Designing a minibinder against the gene 61 protein of a Mycobacterium phage

A tryptophan lay at the heart of the modelled binding site on the target, the gene 61 protein of a Mycobacterium phage. Its broad ring belonged to a nonpolar patch, bordered by arginines in one direction and aspartates in another.

Target sequence: MRRVLITGSRVWKDRTTVWDALADELHRSPYGLVVVHGGARGADDIADRWAWGMRQEGFNVTPELHRADWEWHGKKAGVLRNIEMVRAGADVCLAFPLGRSVGTRHCMREAQKAGIPVINFGDKP

Starting binder, 65 residues: MLPPDASPSPRLADLFFHGFLSDDESVRRLAAMDEPQQLQAYALFIRKGGIRGYRAFRDIIRAVE

Here is the predicted structure of the unmutated complex.
């Protein structure tokens, strides 16, 4: 199955940009799609709801959630979760940064370092 | 319970791609849907039209929002 890593702003609102980016990857995958995300608000939540919605309609789409443990790791939780997701592996990273989006851009850099292609749908650096 | 006015019809994508629904009617139907219903409609557009399907759906949704 094709693995798609989602990262993006917690204030990303444009659902259809996220939906179409994921539909493009589903169209390219004859065996289905795994939607890897961190369970945050914004882009993550949009992608998660899309994945469950497509799954309910009979598409072979599986959400894979990697929650940050804020209670245990505090401020490092987001960084550690991004590293975990990248190490779990992905065929492509779809990124939805807005403004500074420090956490999103960190995930993009970790993906790039791991050789995962990154497609940026949001604000440029 | 089944509120038939708001639920996506299996034929919605068929009617759209065969020219039986105007753009205005498509916007009105999608505006009446909540997100789970819009995702059902999105799935129907994908199945009927592939890339053309979900691109058309995107354009309709942007007109609603």
């Amino acid at each position: 199955m094709r693995r798609v890593l989602i990262t993006g702003s917690r204030v990303w609102k444009d659902r259809t940009t996220v939906w179409d980016a994921l539909a493009d990857e589903l169209h390219r995958s004859p065996y289905g799609l795994v939607v890897v995300h961190g369970g945050a608000r914004g882009a993550d939540d949009i992608a998660d709801r899309w994945a469950w919605g497509m799954r309910q309609e009979g598409f072979n789409v599986t959400p894979e959630l990697h929650r940050a443990d804020w209670e245990w790791h505090g401020k490092k939780a987001g960084v550690l979760r991004n590293i975990e997701m990248v190490r779990a592996g992905a065929d492509v990273c779809l990124a939805f940064p807005l403004g500074r989006s420090v956490g999103t851009r960190h995930c993009m850099r970790e993906a790039q370092k791991a050789g995962i292609p990154v497609i940026n749908f949001g604000d440029k650096p | 319970m089944l509120p038939p006015d708001a639920s996506p019809s299996p034929r919605l994508a068929d009617l759209f791609f065969h020219g039986f629904l105007s753009d205005d009617e498509s916007v009105r139907r999608l505006a009446a849907m909540d997100e789970p219903q819009q995702l059902q409609a999105y799935a129907l557009f994908i199945r009927k039209g592939g890339i053309r399907g979900y691109r058309a759906f995107r354009d309709i949704i942007r007109a609603v929002e």

Every structure and outcome here was computed, not measured, with each effect judged by comparing predicted interfaces.

At the start, the binder's third helix laid L39 and Y42 against that tryptophan, target W19, and its neighbours W50 and M54, while binder E35 formed salt bridges with target R15 and R49. The fourth helix presented Y54, R55, R58 and R62 to an acidic stretch of the target that included D14, D20 and D24.

Variant 1. The binder edit Y54Q, in the fourth helix, made predicted binding slightly stronger. The tyrosine had rested against target D20, A23 and D24 and hydrogen-bonded to D24. Glutamine kept a bond to D24 and added others to target D20 and H27, although binder R55 lost its salt bridges. A flexible amide that both donates and accepts hydrogen bonds may have suited this polar patch. The edit was carried forward.

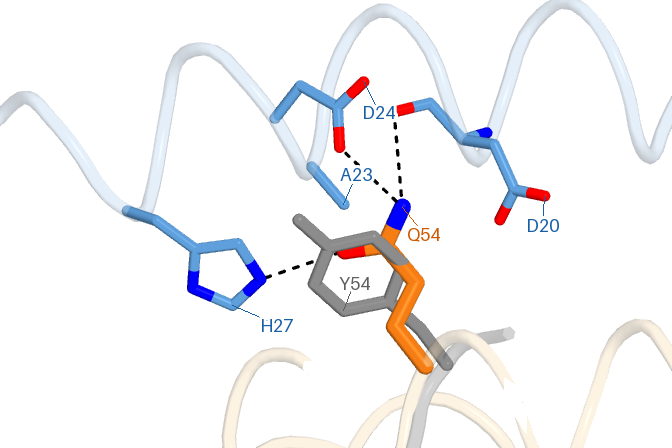
Y54Q beside target D20, A23, D24 and H27, with the old side chain in gray, the new one in orange and target residues in blue. Throughout, dashed lines are the polar contacts of just the one model drawn; only those that persist from model to model count as bonds in the text.

Variant 2. R47I, in the binder's third helix, came out level with the running best in the prediction. Isoleucine preserved the contact with target F59 but could not replace the arginine's hydrogen bond to the backbone of target E57, which suggested that this bond contributed little. R47 was retained.

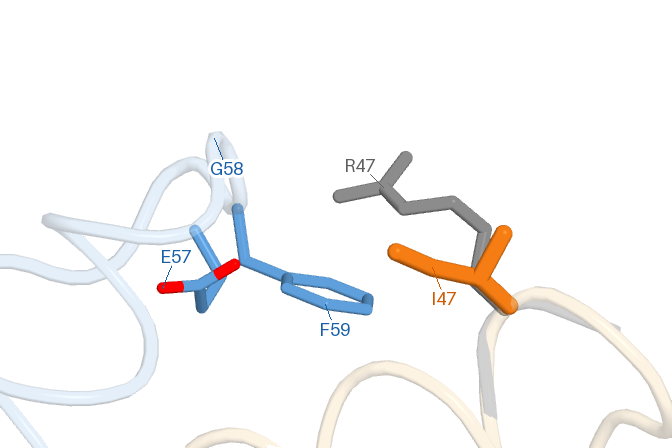
R47I with target E57, G58 and F59.

Variant 3. With I61L in the fourth helix, predicted binding was stronger. Isoleucine had only grazed target T16, whereas leucine settled against both T16 and W19. The two side chains are the same size, but leucine branches farther from the backbone, which probably brought its methyl groups within reach of the ring. Binder R55 also regained its salt bridges to target D20 and D24. This variant became the running best.

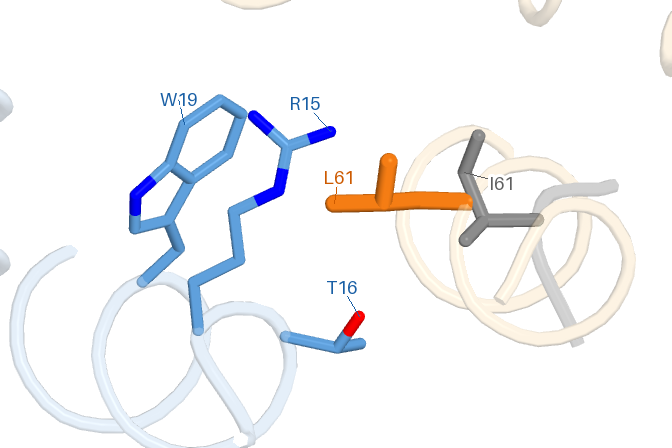
I61L with target R15, T16 and W19.

Variant 4. L39W, in the third helix, came out behind in the prediction. Leucine had lain against target W19 and W50, and tryptophan extended that contact to G53, M54 and E57. However, binder E35 lost its salt bridges to target R15 and R49 and its contact with W19. The bulky ring may have covered more surface at the cost of displacing a valuable neighbour, and the edit was dropped.

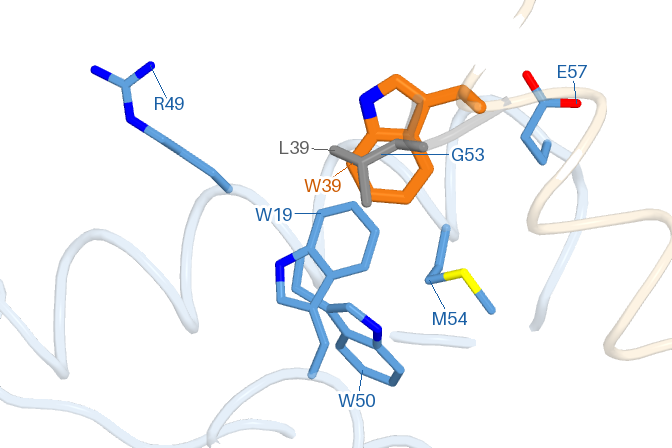
L39W among target W19, R49, W50, G53, M54 and E57.

Variant 5. Predicted binding was weaker with Q40Y, one position along the same helix. Tyrosine leaned on target E57 as glutamine had, gaining no new partner. Among several shifts elsewhere, binder Y42 lost contact with target W50 and binder A43 with target F59. The ring may have disturbed the seating of the helix, though its own contacts did not explain the result. Q40 stayed.

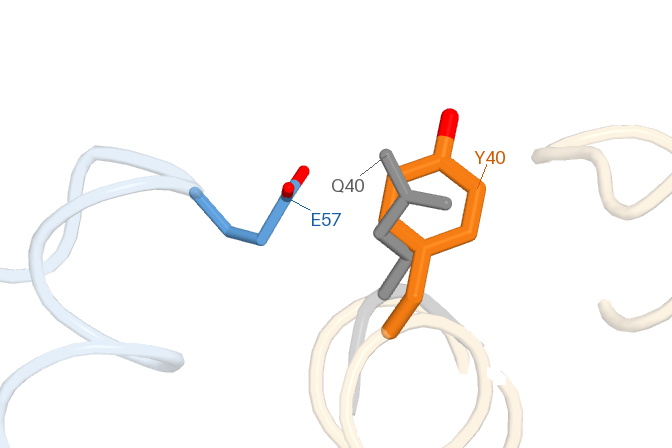
Q40Y next to target E57.

Variant 6. Together, R47Y in the third helix and R55Y in the fourth left predicted binding about the same. Binder Y47 lacked the arginine's hydrogen bond to the backbone of target E57 and only brushed F59. Binder Y55 made glancing contact with target D20 and D24 where there had been salt bridges. Neither arginine appeared essential, although a new salt bridge from binder R11 to target E57 may have compensated. Neither edit was kept.

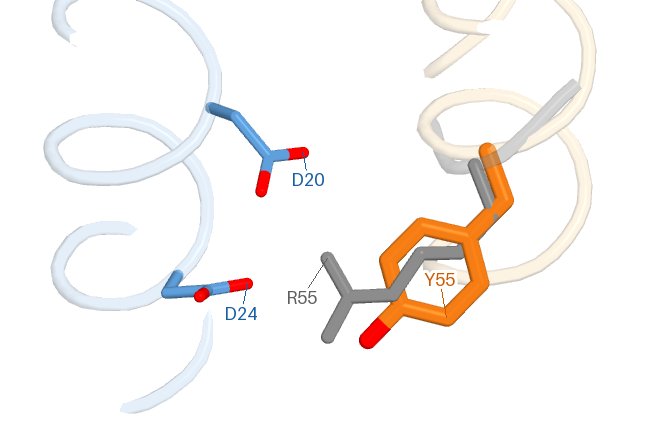
R55Y with target D20 and D24.

Variant 7. R62N, in the fourth helix, fell far behind the running best in the prediction. Arginine had formed a salt bridge with target D14, lain against T16 and hydrogen-bonded to T17. The much shorter asparagine found no lasting partner, and binder Y42, A43 and Q54 lost some of their packing. The contacts alone did not establish why the setback was so large. The edit was discarded.

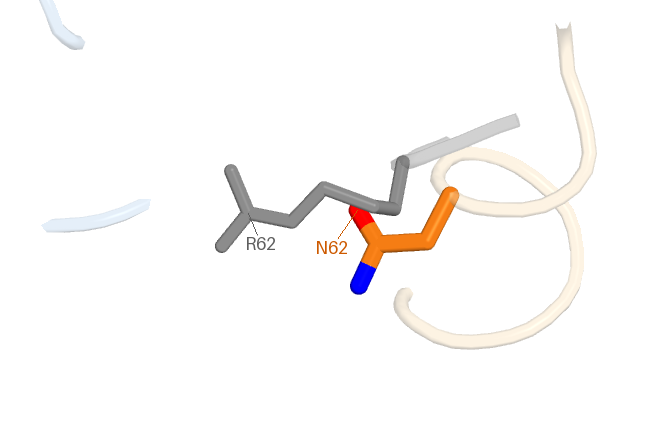
R62N, with the old binder laid onto the new pose and no target residue close enough to draw.

Variant 8. Y42I, in the third helix, made no appreciable difference to predicted binding. Tyrosine had pressed against target W19 and W50 and hydrogen-bonded to the W19 backbone, while isoleucine only skimmed those residues and target M54. The position was more tolerant than its central location suggested, for reasons the contacts left unclear. Y42 remained.

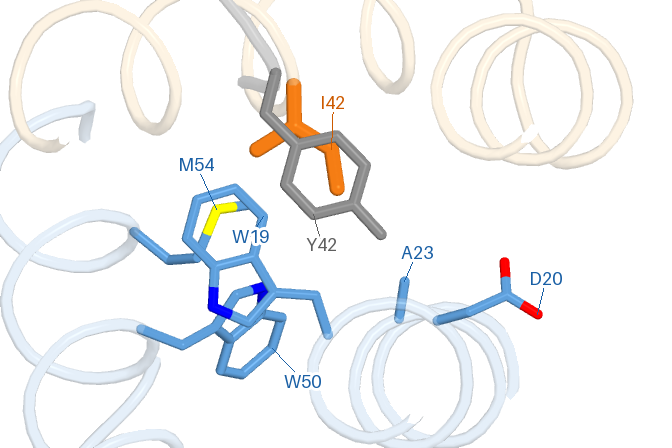
Y42I among target W19, D20, A23, W50 and M54.

Variant 9. Predicted binding was far weaker after E35D in the third helix. Glutamate had paired with target R15 and R49 while resting on W19. With aspartate, the binder could not be placed reliably, so no new contacts could be assigned. Aspartate carries the same charge but is one methylene group shorter, which suggested that reaching the arginines required the longer chain. E35 was kept.

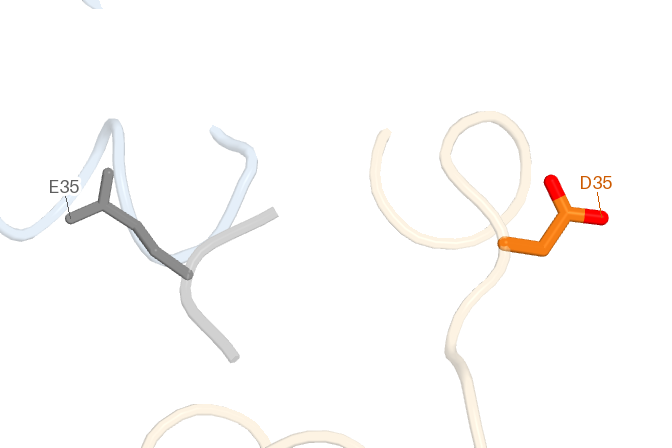
E35D, with the old binder superimposed on the new pose and no target residue near enough to show.

Variant 10. Q54N, in the fourth helix, roughly matched the running best in the prediction. The shorter amide still hydrogen-bonded to target D20 and D24 and touched A23, but no longer reached H27. Binder R55 lost its salt bridges, while binder Y42 gained contact with target A23 and M54. These changes may have balanced out, and Q54 stayed.

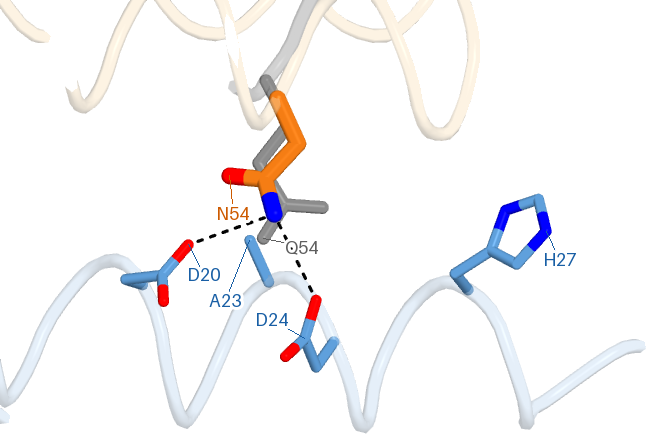
Q54N with target D20, A23, D24 and H27.

Variant 11. With Q40R in the third helix, predicted binding was essentially unchanged. Arginine lay against target E57 just as glutamine had, and no salt bridge formed despite the opposite charges. Placing a positive group near this acid seemed to offer no advantage, and the edit was not adopted.

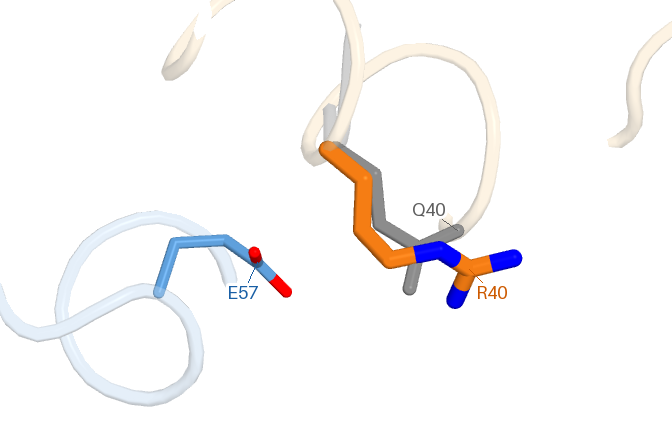
Q40R next to target E57.

Variant 12. R62H, in the fourth helix, came out about even in the prediction. Histidine gave up the arginine's interactions with target D14, T16 and T17 and made no stable ones of its own. Asparagine had lost the same contacts and fared far worse, so their loss could not by itself account for that earlier result. The running best kept R62.

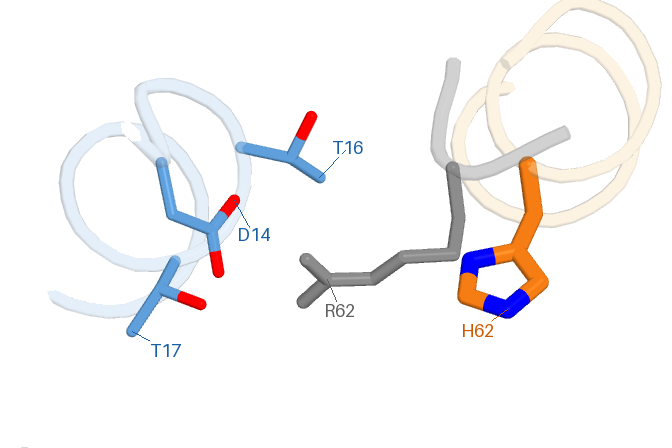
R62H with target D14, T16 and T17.

Variant 13. With R58Y, also in the fourth helix, predicted binding held steady. The arginine's salt bridge to target D20 disappeared, but tyrosine stayed against D20 and also reached target T16. The added packing may have made up for the missing charge pair. The edit was not carried forward.

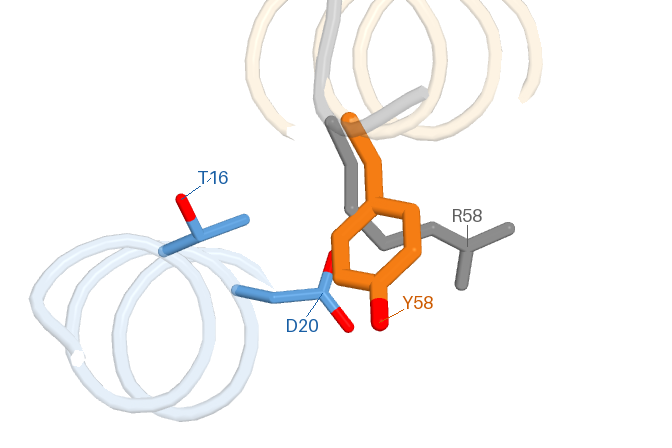
R58Y with target T16 and D20.

Variant 14. Q54H finished neither ahead nor behind in the prediction. Like glutamine, histidine hydrogen-bonded to target D20 and H27 and touched A23, but it lay against D24 without bonding to it. Alongside the asparagine result, this suggested that several medium-sized polar side chains could serve this patch. Q54 was again retained.

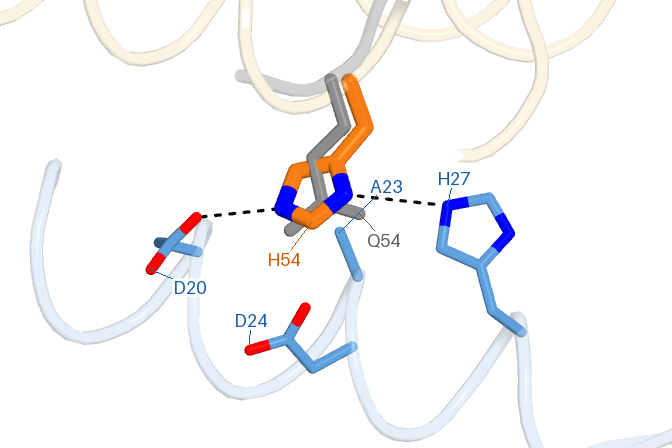
Q54H with target D20, A23, D24 and H27.

Variant 15. R52E in the fourth helix, combined with E65R at the binder's tail, gave weaker predicted binding. Position 52 had no persistent target contact before or after. Binder E65, although close to the like charge of target D14, had formed a salt bridge with target R15 and a hydrogen bond with T16. Arginine kept neither, and binder Q38 also lost its bond to target R15. Removing an acidic partner for R15 was a plausible cause, but neither edit was tested alone, and both were dropped.

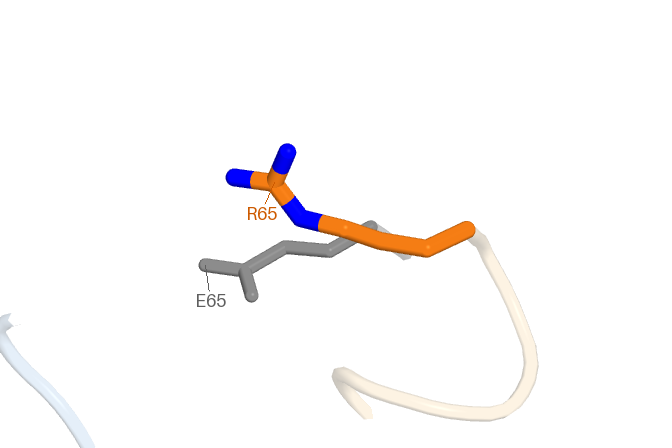
E65R, with the old binder laid onto the new pose and no target residue within drawing range.

Variant 16. Y42H, in the third helix, left predicted binding much as it was. Histidine stayed against target W19 and W50, added contact with M54, and exchanged the hydrogen bond to the W19 backbone for one to W50. As with isoleucine, a smaller side chain appeared adequate without being an improvement, so Y42 stayed.

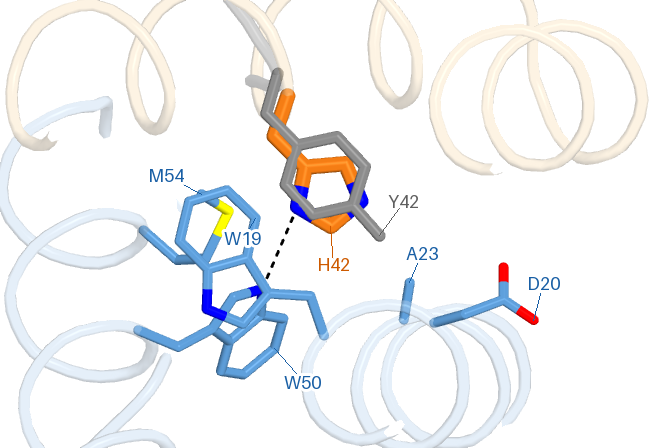
Y42H among target W19, D20, A23, W50 and M54.

Variant 17. F16Y in the binder's first helix and L39I in its third together came out slightly ahead in the prediction. Position 16 had no regular contact with the target in either form. Isoleucine at 39 kept the leucine's contacts with target W19 and W50 and added R49 and G53, while binder E35 held its salt bridges. Those from binder R55 to target D20 and from binder R62 to target D14 were lost. A closer fit at 39 may have helped, but the effects of the two edits could not be separated. Both were kept.

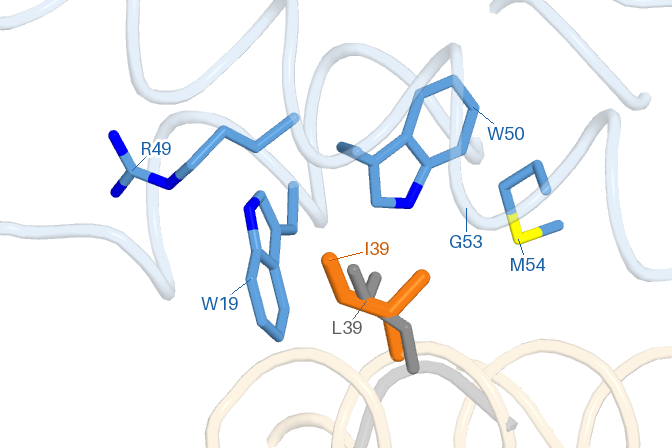
L39I among target W19, R49, W50, G53 and M54.

That variant was the best overall. It carried F16Y, L39I, Y54Q and I61L, its interface was modelled with confidence, and its predicted binding was far stronger than that of the starting design.

Final binder: MLPPDASPSPRLADLYFHGFLSDDESVRRLAAMDEPQQIQAYALFIRKGGIRGQRAFRDILRAVE

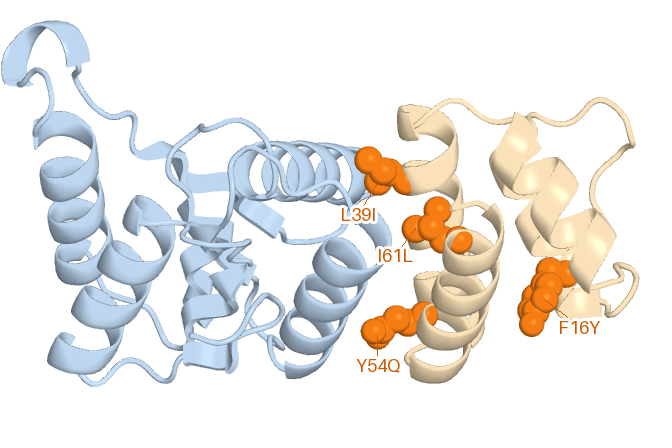
The whole final complex, with the target in pale blue, the binder in pale orange and the side chains that differ from the start as orange spheres.

Taken together, the predictions favored a binder whose third and fourth helices covered target W19 and met the charged residues around it. The clearest preference was for glutamate at binder position 35, apparently because it was long enough to reach target R15 and R49. Against W19 they favored aliphatic side chains: leucine at binder position 61, and leucine or isoleucine at 39, the latter tested only alongside F16Y. At binder position 54 they favored a polar group able to hydrogen-bond within the patch of target D20, D24 and H27, with glutamine, asparagine and histidine about equal. On less direct evidence, they also favored keeping binder R52 and E65, the latter near target R15.

Binder positions 42, 47, 55 and 58 tolerated the replacements tried, while 62 accepted arginine or histidine. The predictions argued against shortening the binder's acid at 35, or placing tryptophan at 39, tyrosine at 40 or asparagine at 62. Above all, they favored side chains that fitted closely around target W19 while leaving the salt bridges of binder E35 intact.